# Nanobody mutations at a helical face of the toxin RelE

A phenylalanine flanked by glutamates on a helix marks this site on the addiction module toxin RelE from the Patescibacteria group. The binder is a nanobody, numbered sequentially along its chain rather than by an antibody scheme. All structures and outcomes here are computed predictions, not experimental measurements.

Target sequence: MYHKHYTKRFQKSFKKVIRSGKIKREEVEFVINILASGDKLAPNYQDHPLHGRFDGFRECHVKGDLLLMYYIKNQELVLVLFDIGTHSELF

Starting nanobody: QVQLQESGGGLVQAGGSLRLSCAASGNISSDRYAGWYRQAPGKEREFVASITSRGNTLYADSVKGRFTISRDNAKNTVYLQMNSLKPEDTAVYYCAVLDRDPSSPYDSYLYWGQGTQVTVSS

Computed backbone of the complex, before any changes:
Amino acid sequence: MYHKHYTKRFQKSFKKVIRSGKIKREEVEFVINILASGDKLAPNYQDHPLHGRFDGFRECHVKGDLLLMYYIKNQELVLVLFDIGTHSELF
Amino acid sequence: QVQLQESGGGLVQAGGSLRLSCAASGNISSDRYAGWYRQAPGKEREFVASITSRGNTLYADSVKGRFTISRDNAKNTVYLQMNSLKPEDTAVYYCAVLDRDPSSPYDSYLYWGQGTQVTVSS
């Protein structure tokens, strides 16, 4: 089980996504809580590591084209929620 | 399509206990995640507890140590055992299931029950 840390970058993007009406807060929150429990996401979320300038980060598909970018500090047992948005918004 | 039916709500005195049940029916996958939310009058719906397909649990800080989520996969049922109830726990409790969409298996949908009222009197 991981303690959740919401970065300022994530918080800003999350507010924007929720205001857009693309997704409900609970839909994102539920996926984050699965990750915080330490369990693997089902294959439909396409959870995978990132490389290059985001080496050490992971991304998953929350719903449709909406991506969650995160990483885990294993020694501290912290899930860091880094950003959320479409591919073009994140990359 | 998934249908969720909550039961077990009611009126209870502070310090008491209730057990909520949520029976799921329809086209549900073995990878489904389940949880409970609650909504008090004039407030936003808030997370209470979740359980993964493998049985890993997470709780909101306000209920940790008092509430226990569990599941019975053979019955497609999720439970919320609520102990040491406080008036602040008074709310409509909603079962939630996050599952893949059977018509679009790379997408997901969050299904909601109708809600069951829990009222904790002082």
């Amino acid at each position: 089980m991981y303690h959740k840390h919401y970065t300022k970058r994530f918080q800003k993007s999350f507010k924007k996504v929720i205001r857009s009406g693309k997704i409900k807060r609970e839909e994102v929150e539920f996926v984050i809580n699965i990750l915080a429990s330490g369990d693997k996401l089902a294959p439909n979320y396409q959870d995978h590591p990132l490389h290059g300038r985001f080496d050490g980060f992971r991304e998953c598909h929350v719903k449709g084209d909406l991506l969650l970018m995160y990483y885990i500090k294993n020694q501290e047992l912290v899930l860091v929620l880094f950003d959320i948005g479409t591919h073009s918004e994140l990359f | 399509q998934v249908q969720l039916q909550e039961s077990g709500g009611g009126l209870v005195q502070a310090g008491g206990s209730l057990r909520l049940s949520c029976a799921a029916s329809g086209n549900i996958s073995s990878d489904r995640y389940a949880g409970w939310y609650r909504q008090a009058p004039g407030k936003e719906r808030e997370f209470v507890a979740s359980i993964t397909s493998r049985g890993n649990t997470l709780y909101a800080d306000s209920v940790k140590g008092r509430f226990t989520i569990s599941r019975d996969n053979a019955k497609n049922t999720v439970y919320l055992q609520m102990n040491s109830l406080k008036p602040e726990d008074t709310a409509v409790y909603y079962c939630a299931v996050l599952d893949r969409d059977p018509s679009s298996p790379y997408d997901s949908y969050l299904y909601w029950g109708q809600g069951t009222q829990v009222t904790v009197s002082s």

Initially, the binder's Tyr37, Ser50, Leu98 and Leu110 surround target Phe30. CDR2 meets target Asp39, and Tyr33 of CDR1 reaches the loop just beyond it. Each candidate is compared with the parent, the best design so far. Mutations always refer to the binder.

## G35F, R54K and L58Q

The candidate combining G35F, R54K and L58Q scores far below the parent. In the parent, Gly35 of CDR1 grazes target Phe30, while in CDR2 Arg54 forms a salt bridge with target Asp39 and Leu58 rests on target Met1 and Asn33. The candidate has no reliable pose. Crowding by the added ring is plausible, but the three effects cannot be separated.

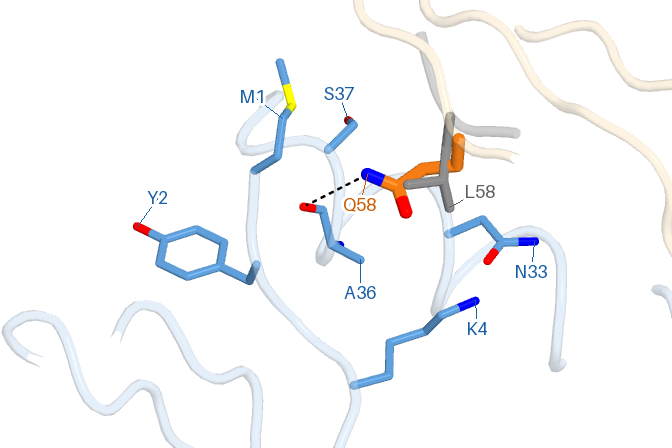
L58Q near target Met1, Asn33 and Ser37, with the old side chain gray, the new one orange and target residues blue. These views use one predicted model apiece and draw its polar contacts as dashes; a bond that most other predictions lack is treated as absent in the text.

## R54S

R54S alone is predicted to impair binding greatly. Serine hydrogen-bonds to target Asp39, but gives up the arginine's salt bridge and packing. In this background, a short neutral side chain seems a poor substitute for the charge pair.

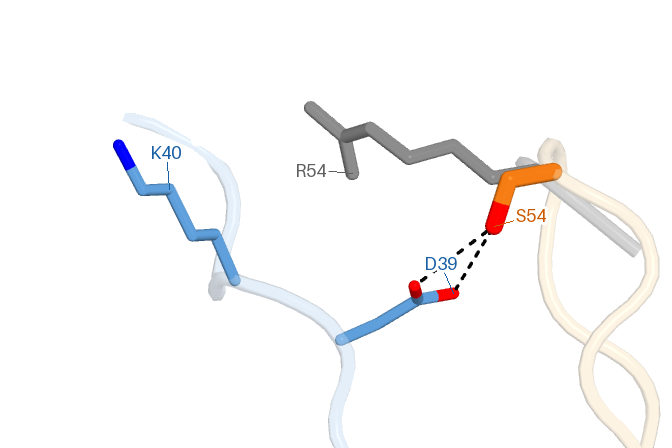
R54S beside target Asp39 and Lys40.

## Y33F

With Y33F, the design scores far below the parent. Tyr33 lies against target Ile34 and Tyr45 and hydrogen-bonds to the backbone of Lys40 and Ala42. Phenylalanine lacks only the hydroxyl, yet yields no dependable complex, which suggests that this group anchors the ring to the target loop.

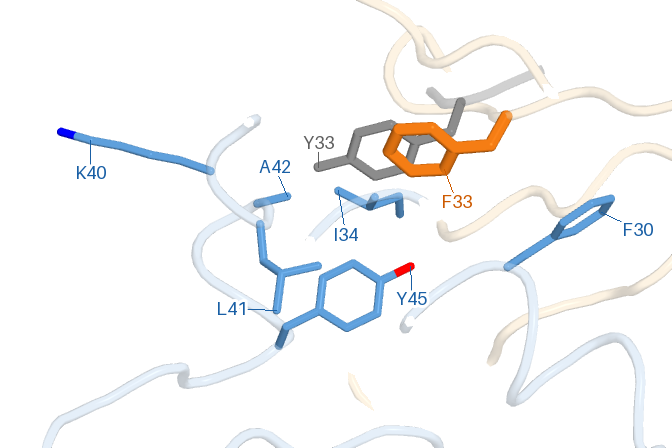
Y33F among target Ile34, Lys40, Ala42 and Tyr45.

## S50R, T57E and L58I

Together, S50R, T57E and L58I in CDR2 are predicted to impair binding severely. Ser50 sits against target Phe30, Thr57 skims target Met1 and Ser37, and Leu58 covers Met1 and Asn33. No convincing pose remains. A long, charged arginine may fit badly beside Phe30, although it is not tested alone.

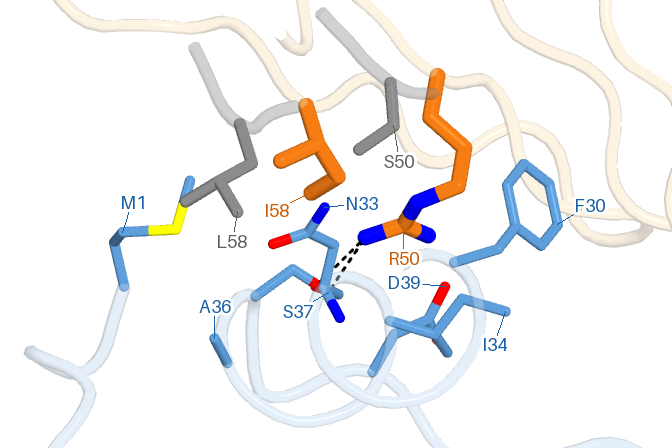
S50R and L58I near target Met1, Phe30 and Asn33.

## R54S, L58A and Y106R

The combination of R54S, L58A and Y106R scores above the parent and replaces it. Ser54 again hydrogen-bonds to target Asp39, Ala58 keeps contact with Asn33 but leaves Met1, and Arg106 in CDR3 stays peripheral, as the tyrosine was. Binder Asn56 gains packing and a backbone hydrogen bond at target Ser37. Binder Tyr37 switches its hydrogen bond from target Glu29 to the Glu26 backbone, and binder Ser108 loses its bond to the target's Val62 backbone.

Since R54S alone fares badly, the gain presumably depends on one or both of its companions. A smaller residue at 58 may let CDR2 settle closer to the helix.

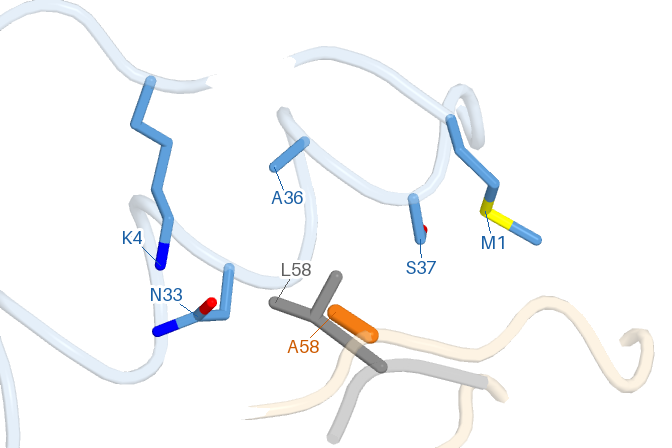
L58A near target Met1, Asn33 and Ser37.

## S108T

S108T in CDR3 scores below the new parent. Here Ser108 hydrogen-bonds to target Glu27 and Tyr45. Threonine retains the packing on Tyr45 and a backbone hydrogen bond to Lys63, but trades those two side-chain partners for the Val62 backbone. Its extra methyl group may push the hydroxyl into a less useful position.

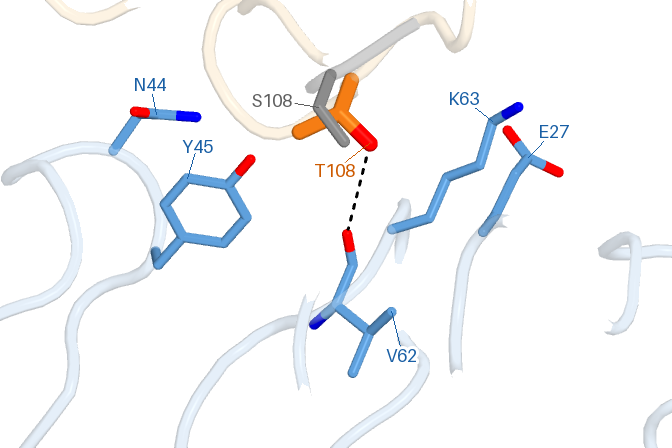
S108T among target Glu27, Tyr45, Val62 and Lys63.

## Y33L, T52L and Y109T

A large loss of binding is predicted for Y33L with T52L and Y109T. The parent's Tyr33 now lies on target Phe30 and Ile34 and bonds to the Ala42 backbone. Thr52 of CDR2 hydrogen-bonds to target Asp39, while Tyr109 of CDR3 is marginal. Neither leucine can supply those bonds, which may explain why the candidate cannot be placed reliably.

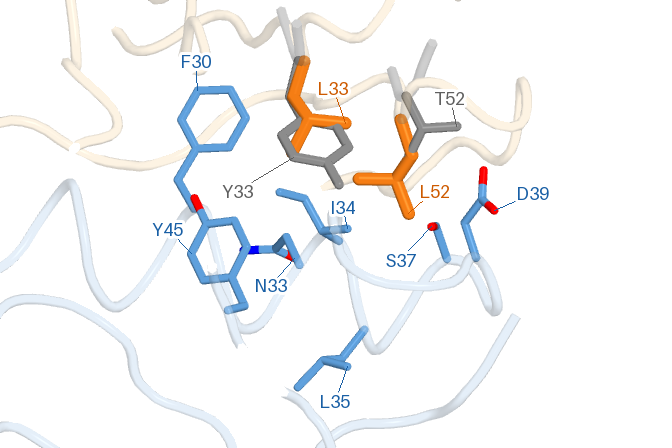
Y33L and T52L, overlaid on the parent's pose, near target Phe30, Ile34 and Asp39.

## A58Y, D99N and R106Y

The candidate carrying A58Y, D99N and the reversion R106Y scores far below the parent. Tyr58 spreads over target Lys4, Asn33, Ala36 and Ser37, and Tyr106 hydrogen-bonds to target Gln46. Position 99 in CDR3 has no stable partner before or after. Despite the added contacts, binder Asn56 loses its hold on target Ser37, so bulk at 58 may prop CDR2 away from the helix.

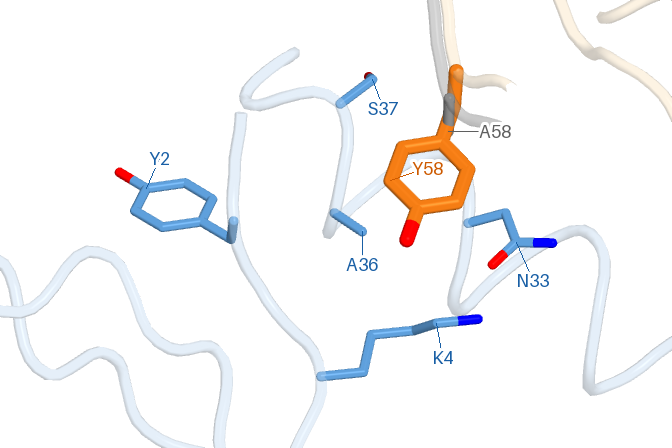
A58Y against target Lys4, Asn33, Ala36 and Ser37.

## L98W

L98W is predicted to impair binding sharply. Leu98 of CDR3 nestles against target Glu27 and Phe30, whereas the tryptophan candidate finds no credible pose. Both side chains are hydrophobic, so the likely difficulty is fitting an indole into a space suited to leucine.

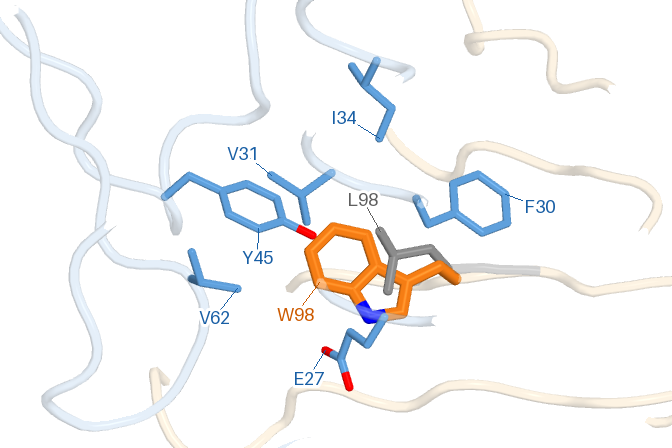
L98W, overlaid on the parent's pose, near target Glu27, Phe30 and Tyr45.

## L110K

L110K puts the design far below the parent. Leu110 of CDR3 lies across target Glu26, Glu27 and Phe30. The glutamates might seem to invite a lysine, but no trustworthy pose results. This position appears to need nonpolar packing of a particular shape more than an opposite charge.

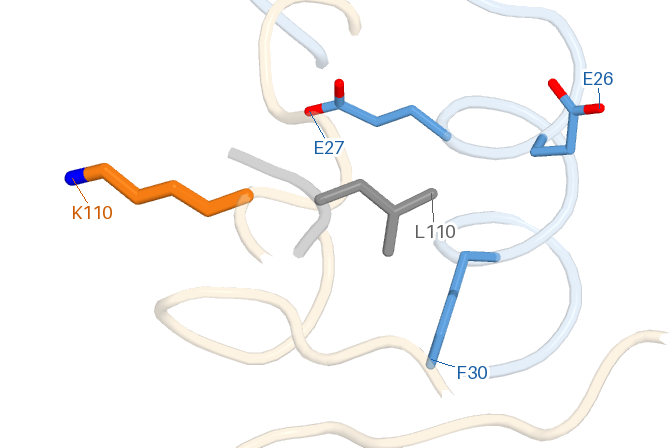
L110K, overlaid on the parent's pose, beside target Glu26, Glu27 and Phe30.

## D31N, L98N and L110I

D31N, L98N and L110I jointly score far below the parent. Asp31 of CDR1 touches target Ala42, and both leucines press on target Phe30. The candidate's placement is uncertain. Making one leucine polar and changing the other's branching probably disturbs the cover over Phe30, though no mutation is isolated.

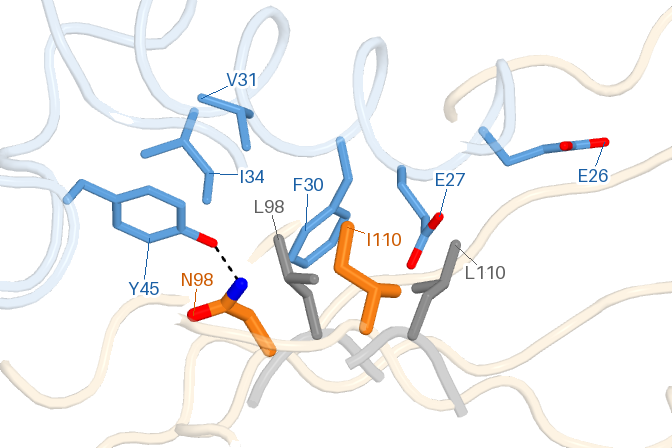
L110I and L98N around target Glu26, Glu27 and Phe30.

## Y33K

For Y33K, the prediction is greatly impaired binding. Lysine could in principle donate a hydrogen bond to the target's Ala42 backbone, as tyrosine does, but it puts a flexible, charged chain against Phe30 and Ile34. The lack of a reliable pose is consistent with a need for both ring and hydroxyl.

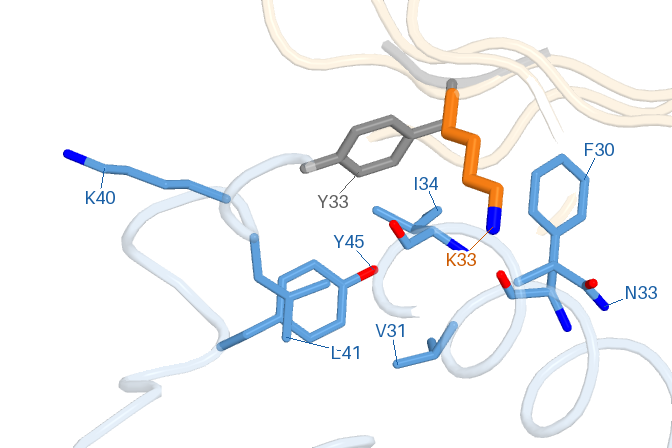
Y33K, overlaid on the parent's pose, near target Phe30, Ile34 and Tyr45.

## T52V, L98N and D107S

The set T52V, L98N and D107S scores far below the parent. Valine removes the hydroxyl that bonds to target Asp39, and asparagine puts an amide beside target Phe30. Serine shortens Asp107 of CDR3, which touches target Lys63 and bonds to the Gly64 backbone. No dependable pose emerges, and any of these changes could be responsible.

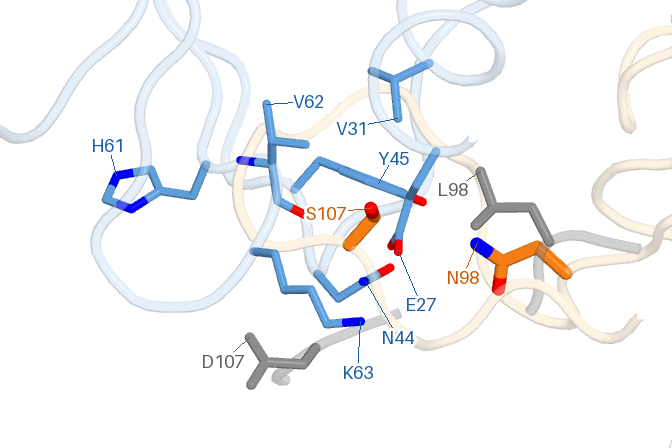
L98N and D107S, overlaid on the parent's pose, near target Glu27, Tyr45 and Lys63.

## S50L

S50L is predicted to improve binding, and this candidate becomes the parent. Serine contacts only target Phe30, whereas leucine also reaches Asn33 and Ile34. Binder Asp107 loses its packing on target Lys63, but the balance is favorable. Leucine probably fills spare room over the helix with nonpolar surface, a role that the arginine tried earlier would suit poorly.

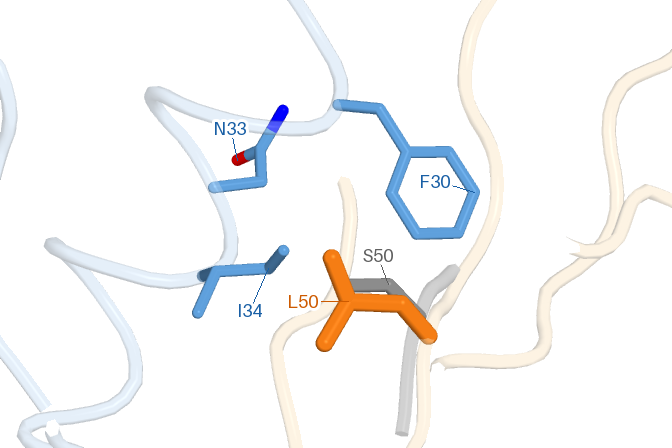
L50 after the S50L mutation, against target Phe30, Asn33 and Ile34.

## Y33W, R106D and Y109H

With Y33W, R106D and Y109H, the design scores far below the parent. Trp33 contacts target Phe30, Ile34, Ala42 and Tyr45 but lacks the tyrosine's hydrogen bond to Ala42. Asp106 bonds to the target's Gly64 backbone while binder Asp107 loses that bond, and His109 has no lasting contact. Broader packing apparently fails to offset the lost anchor, although the CDR3 changes may also contribute.

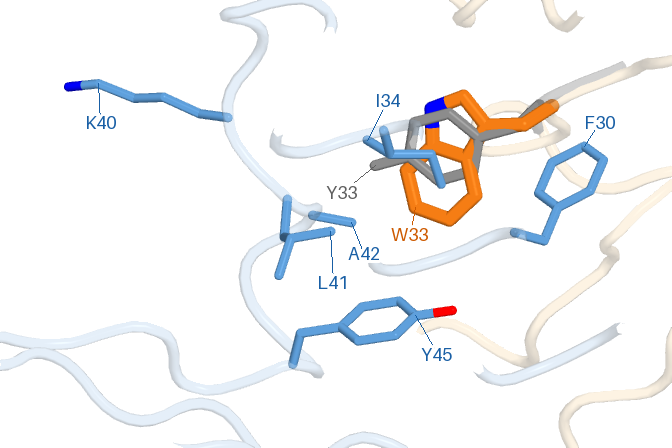
Y33W among target Phe30, Ile34, Ala42 and Tyr45.

## Y33F, L98I and L110W

Combining Y33F, L98I and L110W is predicted to impair binding heavily. All three positions contact target Phe30 in the parent, and the candidate has no reliable pose even though each remains hydrophobic. Y33F alone does comparable harm in the starting design, so little can be inferred about the other two.

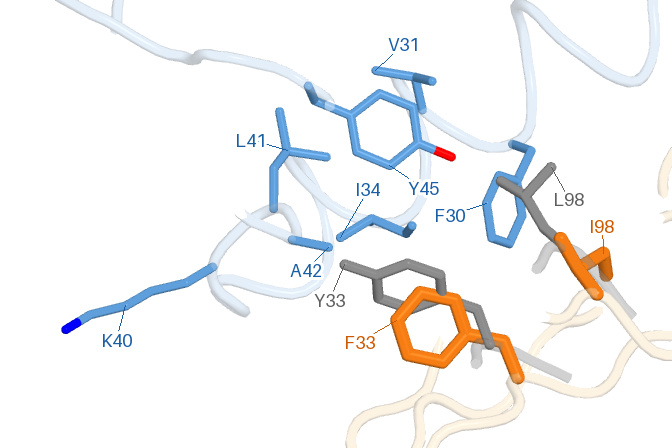
Y33F and L98I near target Phe30, Ile34 and Ala42.

## S54T, Y59D and L98D

S54T, Y59D and L98D give a candidate that scores far below the parent. Ser54 hydrogen-bonds to target Asp39, Tyr59 of CDR2 brushes target Met1, and Leu98 rests on Phe30. No convincing complex forms in the model. The likeliest cause is the new carboxylate at 98, beside a nonpolar ring on an already acidic helix.

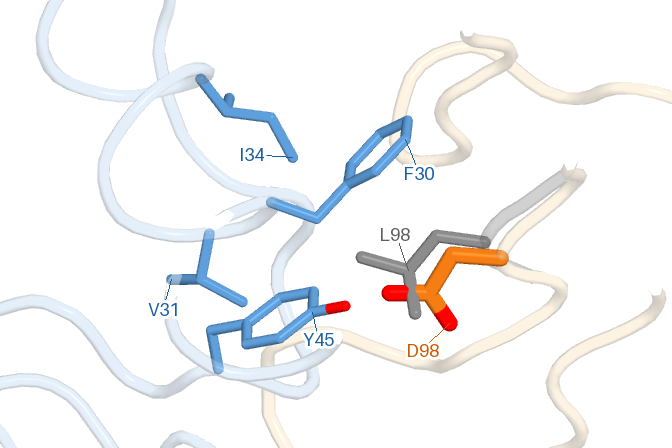
L98D, overlaid on the parent's pose, near target Phe30, Ile34 and Tyr45.

## G35D, Y59R and A96L

Binding is predicted to be much impaired by G35D with Y59R and A96L. Gly35 and Ala96, the latter at the base of CDR3, make only glancing contact with target Phe30, as Tyr59 does with Met1. The candidate's pose is unresolved. As with G35F, larger side chains may take up room that Phe30 needs.

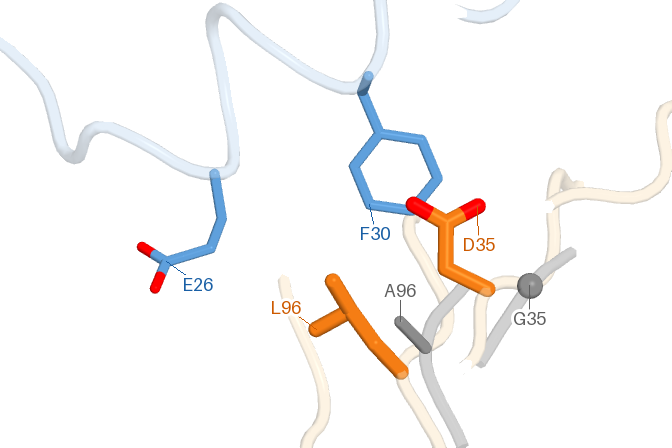
A96L and G35D near target Glu26 and Phe30.

## D31V, Y33L and N56G

The candidate with D31V, Y33L and N56G scores far below the parent. Val31 loses contact with target Ala42. Leu33 keeps target Phe30 but loses Ile34 and the Ala42 hydrogen bond. Gly56 gives up the bond to the target's Ser37 backbone and only skims Asp39. These losses together probably loosen the hold on the target loop.

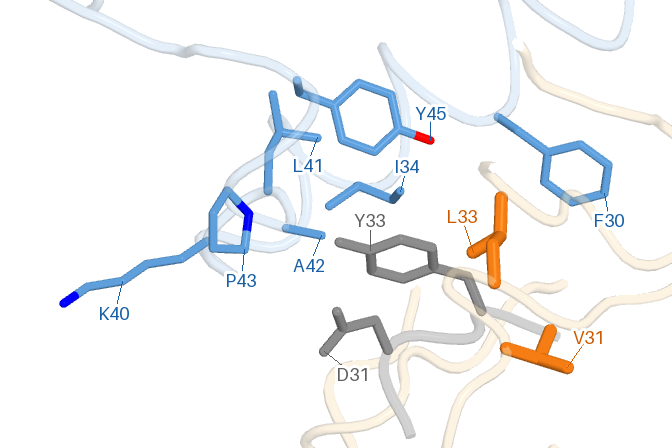
Y33L and D31V near target Phe30, Ile34 and Ala42.

## The final design and what the site favors

The best design carries S50L, R54S, L58A and Y106R. It scores far above the starting nanobody, and its interface is predicted with confidence.

Final nanobody: QVQLQESGGGLVQAGGSLRLSCAASGNISSDRYAGWYRQAPGKEREFVALITSSGNTAYADSVKGRFTISRDNAKNTVYLQMNSLKPEDTAVYYCAVLDRDPSSPRDSYLYWGQGTQVTVSS

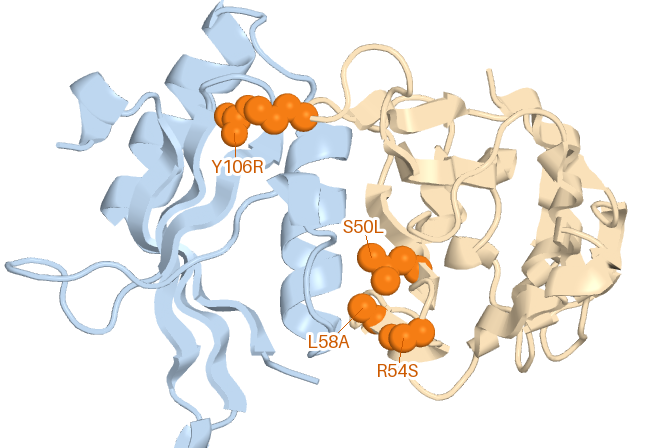
The final complex, with the target pale blue, the binder pale orange and side chains that differ from the start as orange spheres.

The predictions favor a closely fitted nonpolar cover over target Phe30, with leucines at binder positions 50, 98 and 110 and small residues left at 35 and 96. Tyrosine is preferred at 33, where it combines packing on target Phe30 and Ile34 with a hydrogen bond to the Ala42 backbone.

Around this core, the models favor compact polar side chains. Binder Thr52 and Ser54 bond to target Asp39, Asn56 to the Ser37 backbone, Asp107 to the Gly64 backbone and Ser108 to Tyr45. Ser54 is supported only alongside Ala58 and Arg106. The framework adds a salt bridge from binder Glu44 to target Arg25 and packing by Tyr37, Phe47 and Trp112, none of which is tested by mutation.

The predictions argue against replacing Tyr33, adding charge or oversized rings around target Phe30, and substituting threonine at 108. Less directly, they disfavor bulk at 58, where extra contacts accompany a poorer outcome.